Biochemist: What is the target, and where does the binder sit?

Structural biologist: It is a PH domain-containing protein from Pseudomonas. An antibody Fv covers several strands, their loops and a neighbouring helix. All structures and effects here are computed, not measured.

Biochemist: The target sequence is: MTPAEREHDAQLAEAYWATRERKTFAVDMAAGDGRKTTYHRTIYVRASTAQEATDWAREHRSMFNTPKQVGFRARLAGPMELGCTAR

The starting Fv is: VH: EVQLQESGAELVRPGTSVKMSCKAAGYTFTGYYMGWVKQRPGHGLEWIGDIYPGNGGANYNEKFKGKATLTADTSSSTAYMQLSSLTSEDSALYYCARESWSIPFAYAYWGQGTLVTVSA VL: DIVMTQSPASLSASVGETVTITCRASENIESYLTWYQQKQGKSPQLLVYNANKLAEGVPSRFSGSGSGTQFSLKINSLQPEDFGSYYCQHFYHTPLTFGTGTKLEIK

Folding the sequences together gives this model.
């Protein structure tokens, strides 16, 4: 997807998930050395809240070979990013 | 050199909207989260939300959902925040700040702030 | 939401003294804690990230410590340029809340 398509997809995410109790979150896991990124991976987690999704990723970090010092950021996954819409 | 240049001060009436900008230079705009922070005298710093311009994904503090809308224009390397239905509680200094995947999450670079004054 | 509480709210100290500012998180945030300095009329400036790592260009008289729920910023041999406000912020999960702030005044 182009940057414009990604932005549009992100704007659709809120509405797409608004009526669903369980949502798909994209959880970015990243680490660096102060100058450059040394690890980056996005995983997708089914959860009710961003905090729940983040907690799951944090608990299961060994499955993804993360460094010990890794940051987490959860966002609602866009429907286009997941292949869930014709748009 | 990383630079974040925010738009100028705004004097606006209650019930209207305002859109401020944060122009980024000196780095790859799409590779870093951009955060937005509110500061009022006596209330310290409040995190509004952030946006990742590489995919347009935004995260909001629940307190600001419906109030703030974060967008990014990758062609101009500019992040935007729109505040709607303005009240006197929205009078504040608003910062943009850059986060990096290459620094364990911290706001290493800040804009100079946009002062919003909501006055009848 | 994780509540970040700083103490003291304000502090006066003389040049050359050592001061310690604390930040307490309402939940375990591991080491995802950042310290900022804000001088009057200026934007916040990064001092410490990941609880104990000094940002580039920050004098070695600053040090951060702690993990879990309790964190400290220590300033050794206080200098005139160190006065201002200090804030902690967590980066554990959104919202990325800030501490309540500590105002440091130099006698």
């Amino acid at each position: 997807m182009t940057p414009a398509e990604r932005e549009h997809d992100a704007q659709l995410a809120e509405a797409y998930w608004a009526t669903r109790e369980r949502k798909t979150f994209a959880v970015d896991m990243a680490a660096g050395d102060g100058r450059k990124t040394t690890y980056h991976r996005t995983i997708y987690v089914r959860a009710s809240t961003a905090q729940e999704a983040t907690d799951w990723a944090r608990e299961h970090r060994s499955m993804f070979n993360t460094p010990k010092q890794v940051g987490f950021r959860a966002r609602l996954a866009g429907p286009m990013e997941l292949g869930c819409t014709a748009r | 050199e990383v630079q974040l240049q925010e738009s100028g001060a705004e004097l606006v009436r209650p019930g209207t909207s305002v859109k401020m900008s944060c122009k980024a230079a000196g780095y790859t705009f799409t590779g870093y989260y951009m955060g937005w922070v509110k500061q009022r005298p006596g209330h310290g710093l409040e995190w509004i939300g952030d946006i990742y311009p590489g995919n347009g994904g935004a995260n909001y503090n629940e307190k600001f959902k419906g109030k703030a809308t974060l967008t990014a224009d990758t062609s101009s390397s500019t992040a935007y925040m729109q505040l709607s239905s303005l009240t006197s509680e929205d009078s504040a200094l608003y910062y943009c700040a850059r986060e990096s995947w290459s620094i364990p999450f911290a706001y290493a670079y800040w804009g100079q702030g946009t002062l919003v004054t909501v006055s009848a | 939401d994780i509540v970040m509480t700083q103490s003291p709210a304000s502090l006066s100290a003389s040049v050359g003294e050592t001061v310690t500012i604390t930040c307490r998180a309402s939940e375990n945030i591991e080491s995802y804690l950042t310290w900022y300095q804000q001088k009057q009329g200026k934007s916040p400036q990064l001092l410490v990230y990941n609880a104990n790592k000094l940002a580039e260009g920050v004098p070695s008289r600053f040090s951060g410590s702690g993990s879990g729920t309790q964190f400290s910023l220590k300033i050794n041999s206080l200098q005139p340029e160190d006065f201002g406000s200090y804030y902690c912020q967590h980066f554990y999960h959104t919202p990325l809340t800030f501490g309540t702030g500590t105002k440091l005044e130099i006698k």

Numbering runs sequentially along each chain. HC and LC mark the antibody's heavy and light chain residues; the others are the target's. What do HC Asn55His and LC Phe91Tyr do to complex formation?

Structural biologist: HC Asn55 grazes Arg6, Glu7, Ala10 and Arg75, and LC Phe91 grazes Arg73. Complex formation is predicted to be disfavoured. No reliable pose emerges, and such faint original contacts don't explain why.

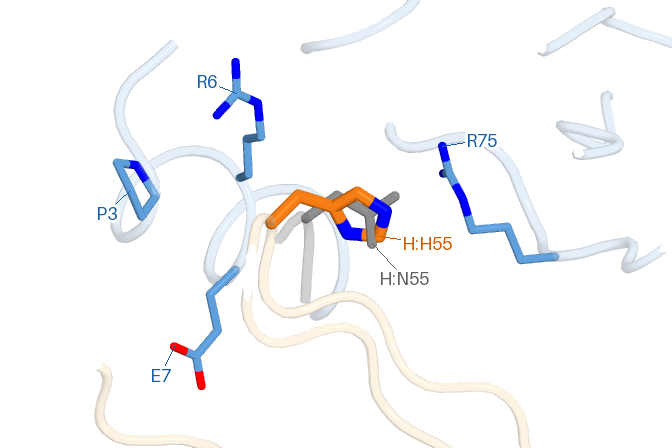
HC Asn55His on the earlier pose near Arg6, Glu7 and Arg75, with the old side chain gray, the new orange and target residues blue. Each close-up shows one of several predicted models, with close polar atoms joined by dashes; the text counts only contacts that most of the models share.

Biochemist: Does combining HC Glu99Thr, LC Lys53Thr and LC Tyr92Glu make a stronger binder?

Structural biologist: HC Glu99 forms a salt bridge with Arg73, LC Lys53 has no stable contact, and LC Tyr92 lies against Arg58 with a backbone hydrogen bond. Predicted binding is weaker, and the placement uncertain. Losing the salt bridge and aromatic packing may both contribute.

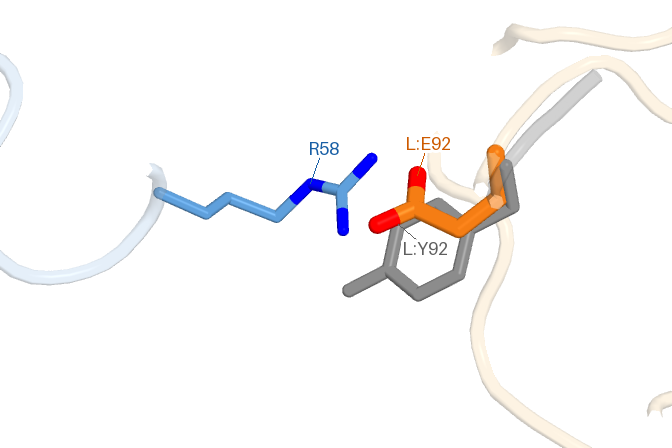
LC Tyr92Glu on the earlier pose beside Arg58.

Biochemist: Are HC Tyr33Ile, LC Tyr32Phe and LC Tyr92His favourable together?

Structural biologist: HC Tyr33 hydrogen-bonds to Asp28 and rests on Arg73, LC Tyr32 hydrogen-bonds to Val70's backbone, and LC Tyr92 meets Arg58. The prediction is unfavourable, with no dependable pose. Removing three interface tyrosines at once obscures which matters.

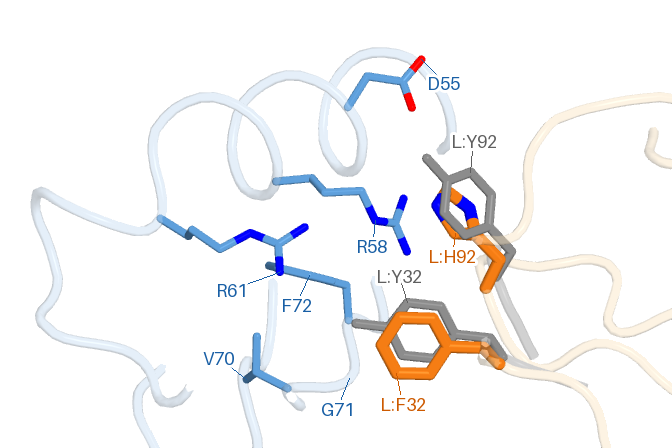
LC Tyr32Phe and LC Tyr92His on the earlier pose near Arg58 and Val70.

Biochemist: Tell me if HC Asn55Glu with LC Glu30Tyr compromises binding.

Structural biologist: HC Asn55 is peripheral, while LC Glu30 pairs with Arg61. Yes, binding is predicted to suffer. The geometry is unresolved, but tyrosine cannot keep that salt bridge, and the new glutamate might repel Glu7.

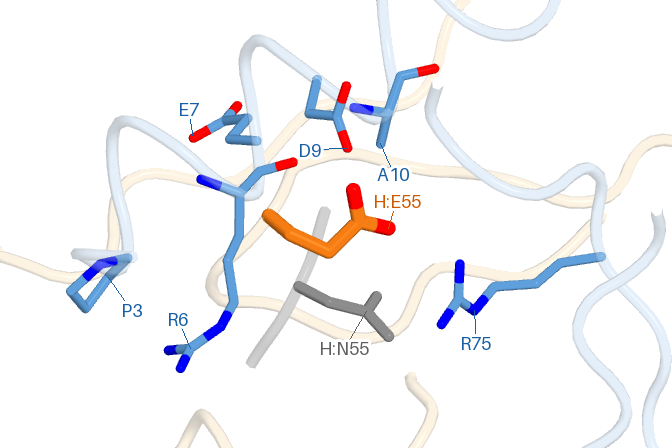
HC Asn55Glu on the earlier pose near Glu7 and Arg75.

Biochemist: How do LC Tyr32Leu, LC Tyr49Leu and LC Leu96Glu affect complex formation?

Structural biologist: LC Tyr32 bonds to Val70's backbone, LC Tyr49 brushes Gly34, and LC Leu96 brushes Arg73. Complex formation is predicted to be disfavoured, without a trustworthy pose. Both replacements at LC 32 remove the hydroxyl, so its hydrogen bond may matter.

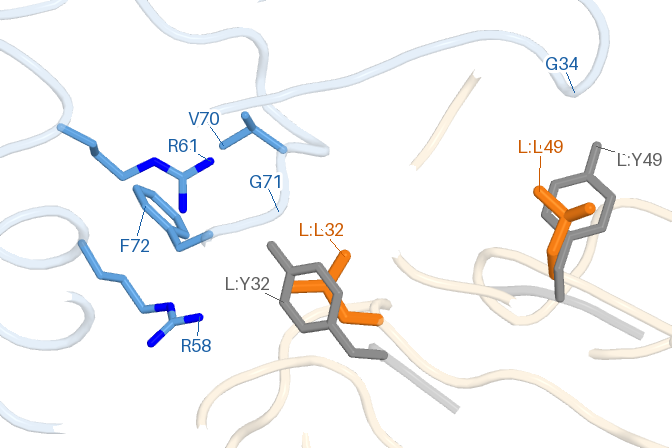
LC Tyr32Leu and LC Tyr49Leu near Val70 and Gly34.

Biochemist: Is the variant with HC Tyr33Gln, HC Asn59Gly and LC Glu56Ile stronger?

Structural biologist: HC Tyr33 contacts Asp28 and Arg73, HC Asn59 skims Arg73 through Arg75, and LC Glu56 pairs with Arg35. It is predicted to be weaker, and its pose is unclear. The lost ring and salt bridge are plausible causes.

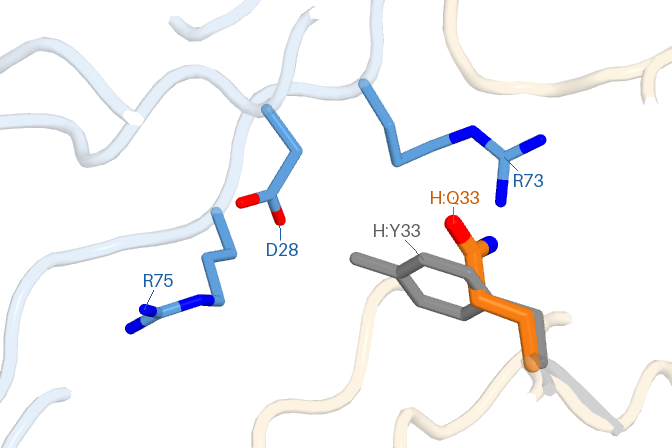
HC Tyr33Gln on the earlier pose near Asp28, Arg73 and Arg75.

Biochemist: Would HC Tyr32His with HC Gly57Asn be a favourable change?

Structural biologist: HC Tyr32 makes no lasting contact, and HC Gly57 only just reaches Ala10 and Arg75. The change is computed to be unfavourable. No convincing pose results, and the contacts offer no explanation.

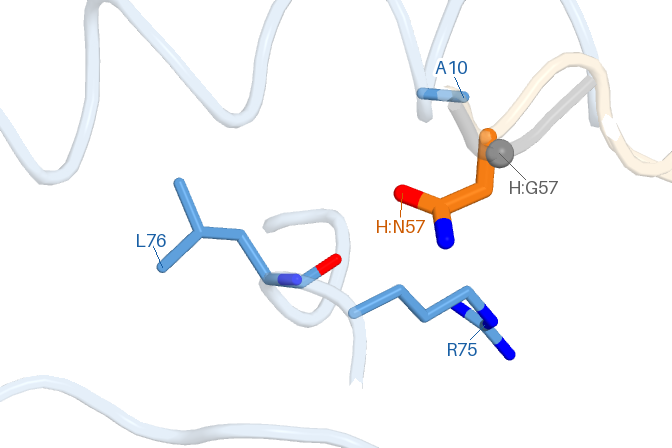
HC Gly57Asn on the earlier pose near Ala10, Arg75 and Leu76.

Biochemist: Do HC Gly57Glu and LC Asn50Leu compromise binding?

Structural biologist: HC Gly57 skims Ala10 and Arg75, and LC Asn50 hydrogen-bonds to Gln69. They don't; predicted binding strengthens, making this the best design so far. HC Glu57 packs against Leu76, though near the like-charged Glu14, and LC Leu50 rests on Gln69. The added packing may outweigh the repulsion and lost hydrogen bond.

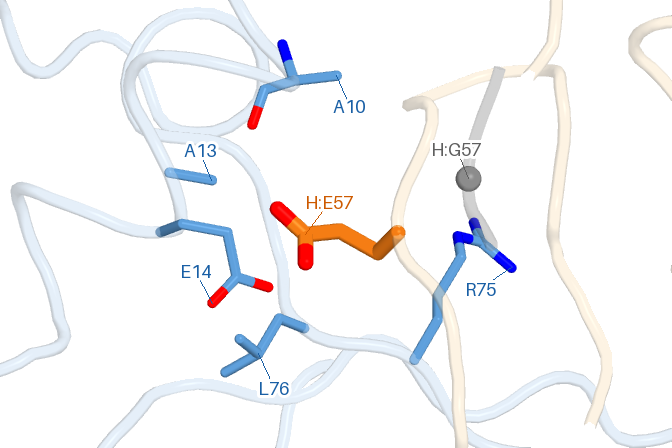
HC Gly57Glu near Glu14, Arg75 and Leu76.

Biochemist: With both carried forward, what do HC Glu57Gly and LC Thr94Ile do to complex formation?

Structural biologist: HC Glu57 lies against Leu76, and LC Thr94 grazes Arg73. Complex formation is predicted to be strongly disfavoured, with no settled pose. Glycine gives up the side-chain packing, though the isoleucine could share responsibility.

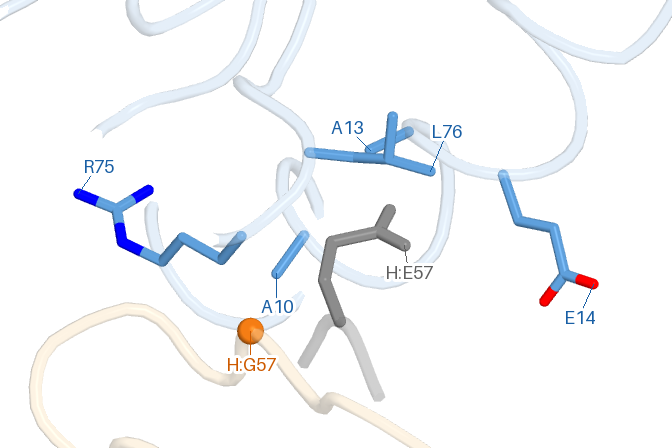
HC Glu57Gly near Glu14, Arg75 and Leu76.

Biochemist: Do HC Tyr52Phe and HC Asn59Arg give a stronger binder than the best design so far?

Structural biologist: In that design, HC Tyr52 leans on Arg75 and HC Asn59 hydrogen-bonds to Ala74's backbone. Predicted binding is much weaker. The placement is uncertain, but another positive charge beside Arg73 and Arg75 could be repelled.

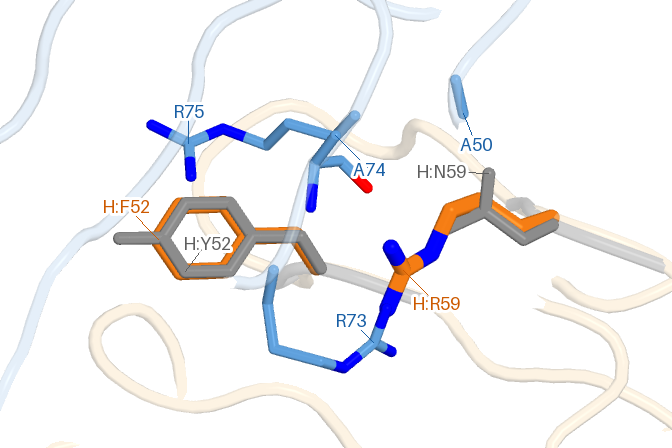
HC Tyr52Phe and HC Asn59Arg on the earlier pose near Arg73, Ala74 and Arg75.

Biochemist: Is it favourable to combine HC Glu57Asn, HC Ile103Leu and LC Tyr92Phe?

Structural biologist: The original residues rest on Leu76, Gly34 and Arg58, respectively. The prediction is markedly unfavourable, and no firm pose appears. Asparagine is shorter than glutamate and uncharged, so it may suit the patch around Arg75 and Leu76 less well.

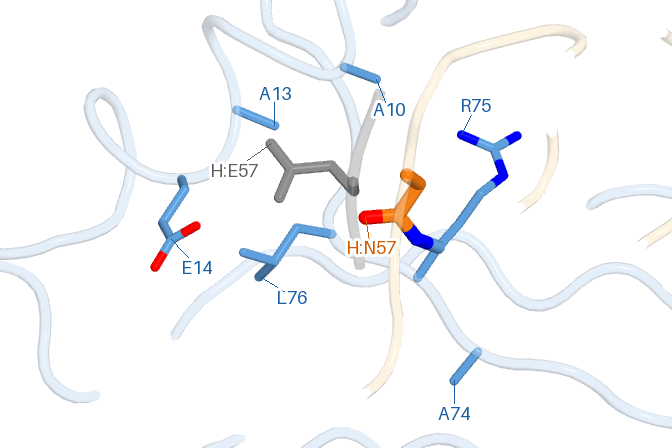
HC Glu57Asn near Glu14, Arg75 and Leu76.

Biochemist: Is binding compromised by HC Glu57Ser, LC Tyr49Phe and LC Phe91Pro?

Structural biologist: HC Glu57 meets Leu76, LC Tyr49 brushes Asp33 and Gly34, and LC Phe91 brushes Phe72. Yes, severely in the prediction, which leaves the pose unresolved. Every variant replacing HC Glu57 fares poorly, suggesting its reach or charge helps, though each carries other replacements.

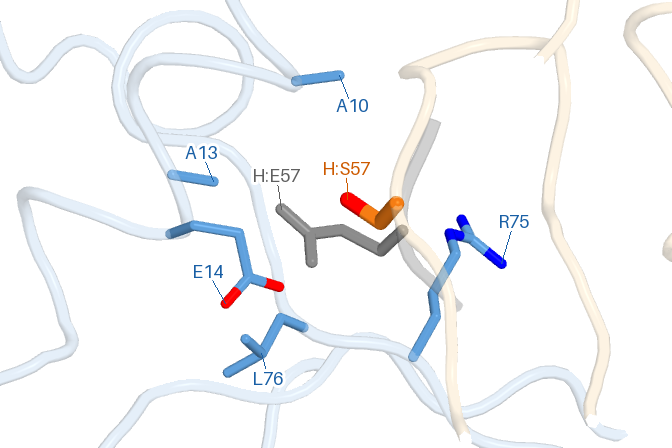
HC Glu57Ser on the earlier pose near Glu14, Arg75 and Leu76.

Biochemist: What happens to complex formation with HC Tyr33Phe, HC Pro104Leu and LC Leu50Asn?

Structural biologist: HC Tyr33 now packs against Arg73 and Arg75, hydrogen-bonding to Asp28, Arg75 and Arg73's backbone. HC Pro104 touches Ala31, and LC Leu50 touches Gln69. Complex formation is predicted to be strongly favoured, so this becomes the best design so far.

HC Phe33 keeps the arginine packing without those hydrogen bonds, HC Leu104 reaches Val70 and Gly71, and LC Asn50 regains its bond to Gln69. Elsewhere, HC Glu57 gains a bond to Leu76's backbone, HC Asn59 loses its bond to Ala74, and HC Phe105 takes over from HC Trp101 against Asp28. Better nonpolar packing may contribute, but no replacement earns sole credit.

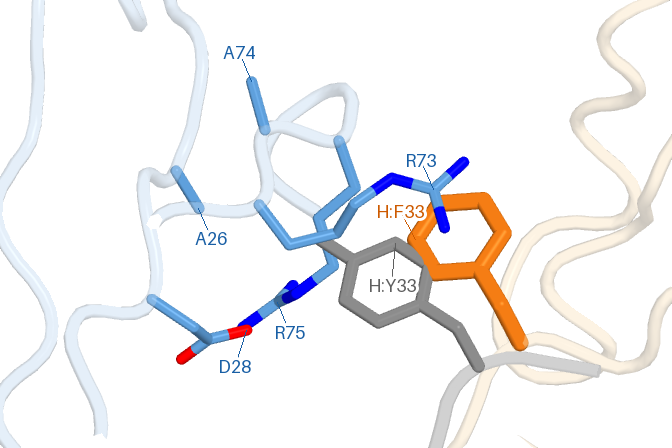
HC Tyr33Phe near Asp28, Arg73 and Arg75.

Biochemist: Keeping those three, do HC Asn55Thr and LC Phe91Arg make a stronger binder?

Structural biologist: HC Asn55 now hydrogen-bonds to Leu76's backbone, and LC Phe91 grazes Arg58. Predicted binding is far weaker, with no credible pose. Swapping a ring for a positive charge near Arg58 could disturb packing and add repulsion.

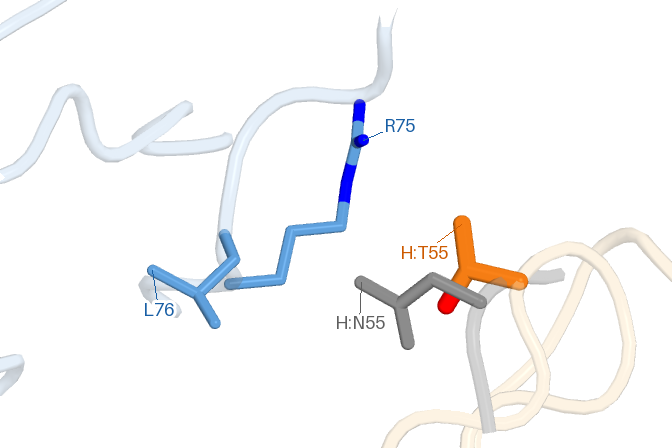
HC Asn55Thr on the earlier pose near Arg75 and Leu76.

Biochemist: Is HC Asn55Thr favourable alongside HC Ile103Val?

Structural biologist: HC Asn55 has that bond to Leu76, and HC Ile103 sits against Gly34. The pair is predicted to be favourable and gives the best design so far. HC Thr55 only skims Leu76 and Gly78, HC Val103 still meets Gly34, and HC Leu104 adds contact with Ala31. The smaller valine may let the loop settle closer. Threonine's tolerance here points to LC Arg91 as the previous variant's likely problem.

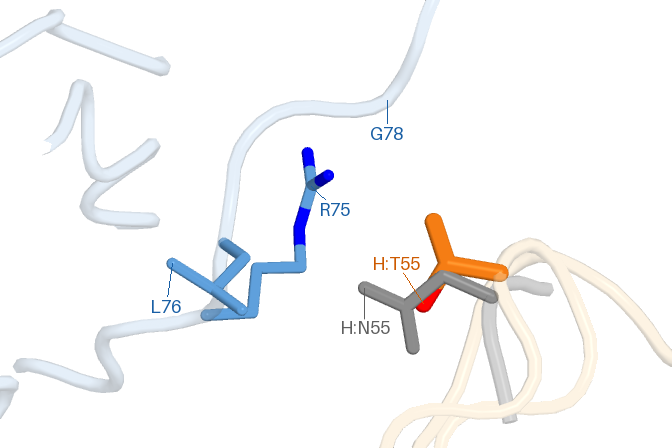
HC Asn55Thr near Arg75, Leu76 and Gly78.

Biochemist: From there, do HC Val103Ile and HC Leu104Pro compromise binding?

Structural biologist: HC Val103 touches Gly34, and HC Leu104 spans Ala31, Val70 and Gly71. Yes, predicted binding falls sharply. HC Ile103 keeps Gly34, while HC Pro104 meets Ala30, Ala31 and Gly71 but misses Val70. Isoleucine is also present in the earlier large gain, so losing leucine's reach is the likelier cause.

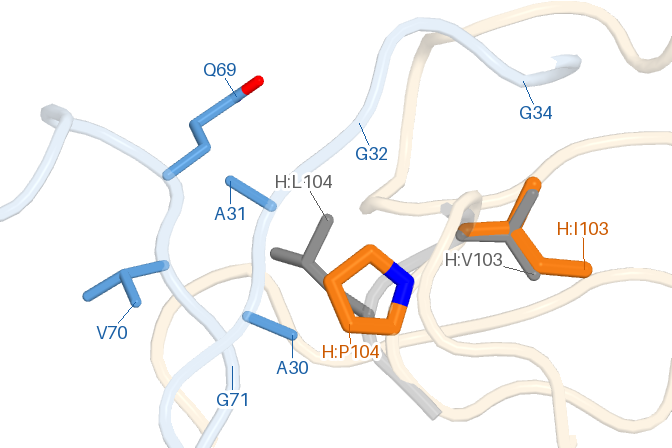
HC Val103Ile and HC Leu104Pro near Ala31, Gly34, Val70 and Gly71.

Biochemist: Which design is best overall?

Structural biologist: The one carrying HC Tyr33Phe, Asn55Thr, Gly57Glu, Ile103Val and Pro104Leu, with the starting LC. It has a confidently modelled interface and is predicted to bind far better than the start.

Its sequence is: VH: EVQLQESGAELVRPGTSVKMSCKAAGYTFTGYFMGWVKQRPGHGLEWIGDIYPGTGEANYNEKFKGKATLTADTSSSTAYMQLSSLTSEDSALYYCARESWSVLFAYAYWGQGTLVTVSA VL: DIVMTQSPASLSASVGETVTITCRASENIESYLTWYQQKQGKSPQLLVYNANKLAEGVPSRFSGSGSGTQFSLKINSLQPEDFGSYYCQHFYHTPLTFGTGTKLEIK

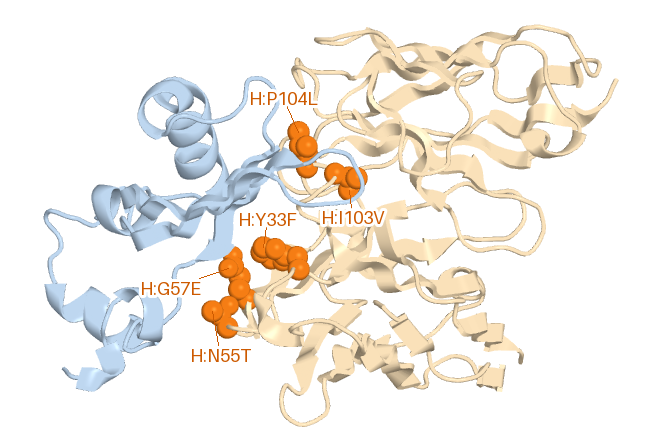
The final complex, with the target pale blue, the binder pale orange and side chains differing from the start as orange spheres.

Biochemist: So what does this target want from a binder?

Structural biologist: The predictions favour acids and aromatic rings around its arginines. HC Asp50 and Glu99 pair with Arg73, and LC Glu56 with Arg35. HC Phe33 covers Arg73 and Arg75, HC Tyr52 meets Arg75, and LC Tyr92 meets Arg58. HC Glu57 supplies a long polar side chain that reaches Arg75 and Leu76.

They also favour nonpolar packing from the third HC loop: Trp101 against Ala30, Thr37 and His40, a compact Val103 at Gly34, Leu104 across Ala31, Val70 and Gly71, and Phe105 on the strands. The target's backbone offers hydrogen bonds to HC Ser102 and LC Tyr49 at Gly34, and to LC Tyr32 at Val70.

Although every variant combines replacements, the predictions argue against adding positive charge near the arginines, removing salt bridges, shortening HC Glu57, restoring proline at HC 104, or losing the rings at HC 33 and LC 91 or the tyrosines at LC 32 and 92.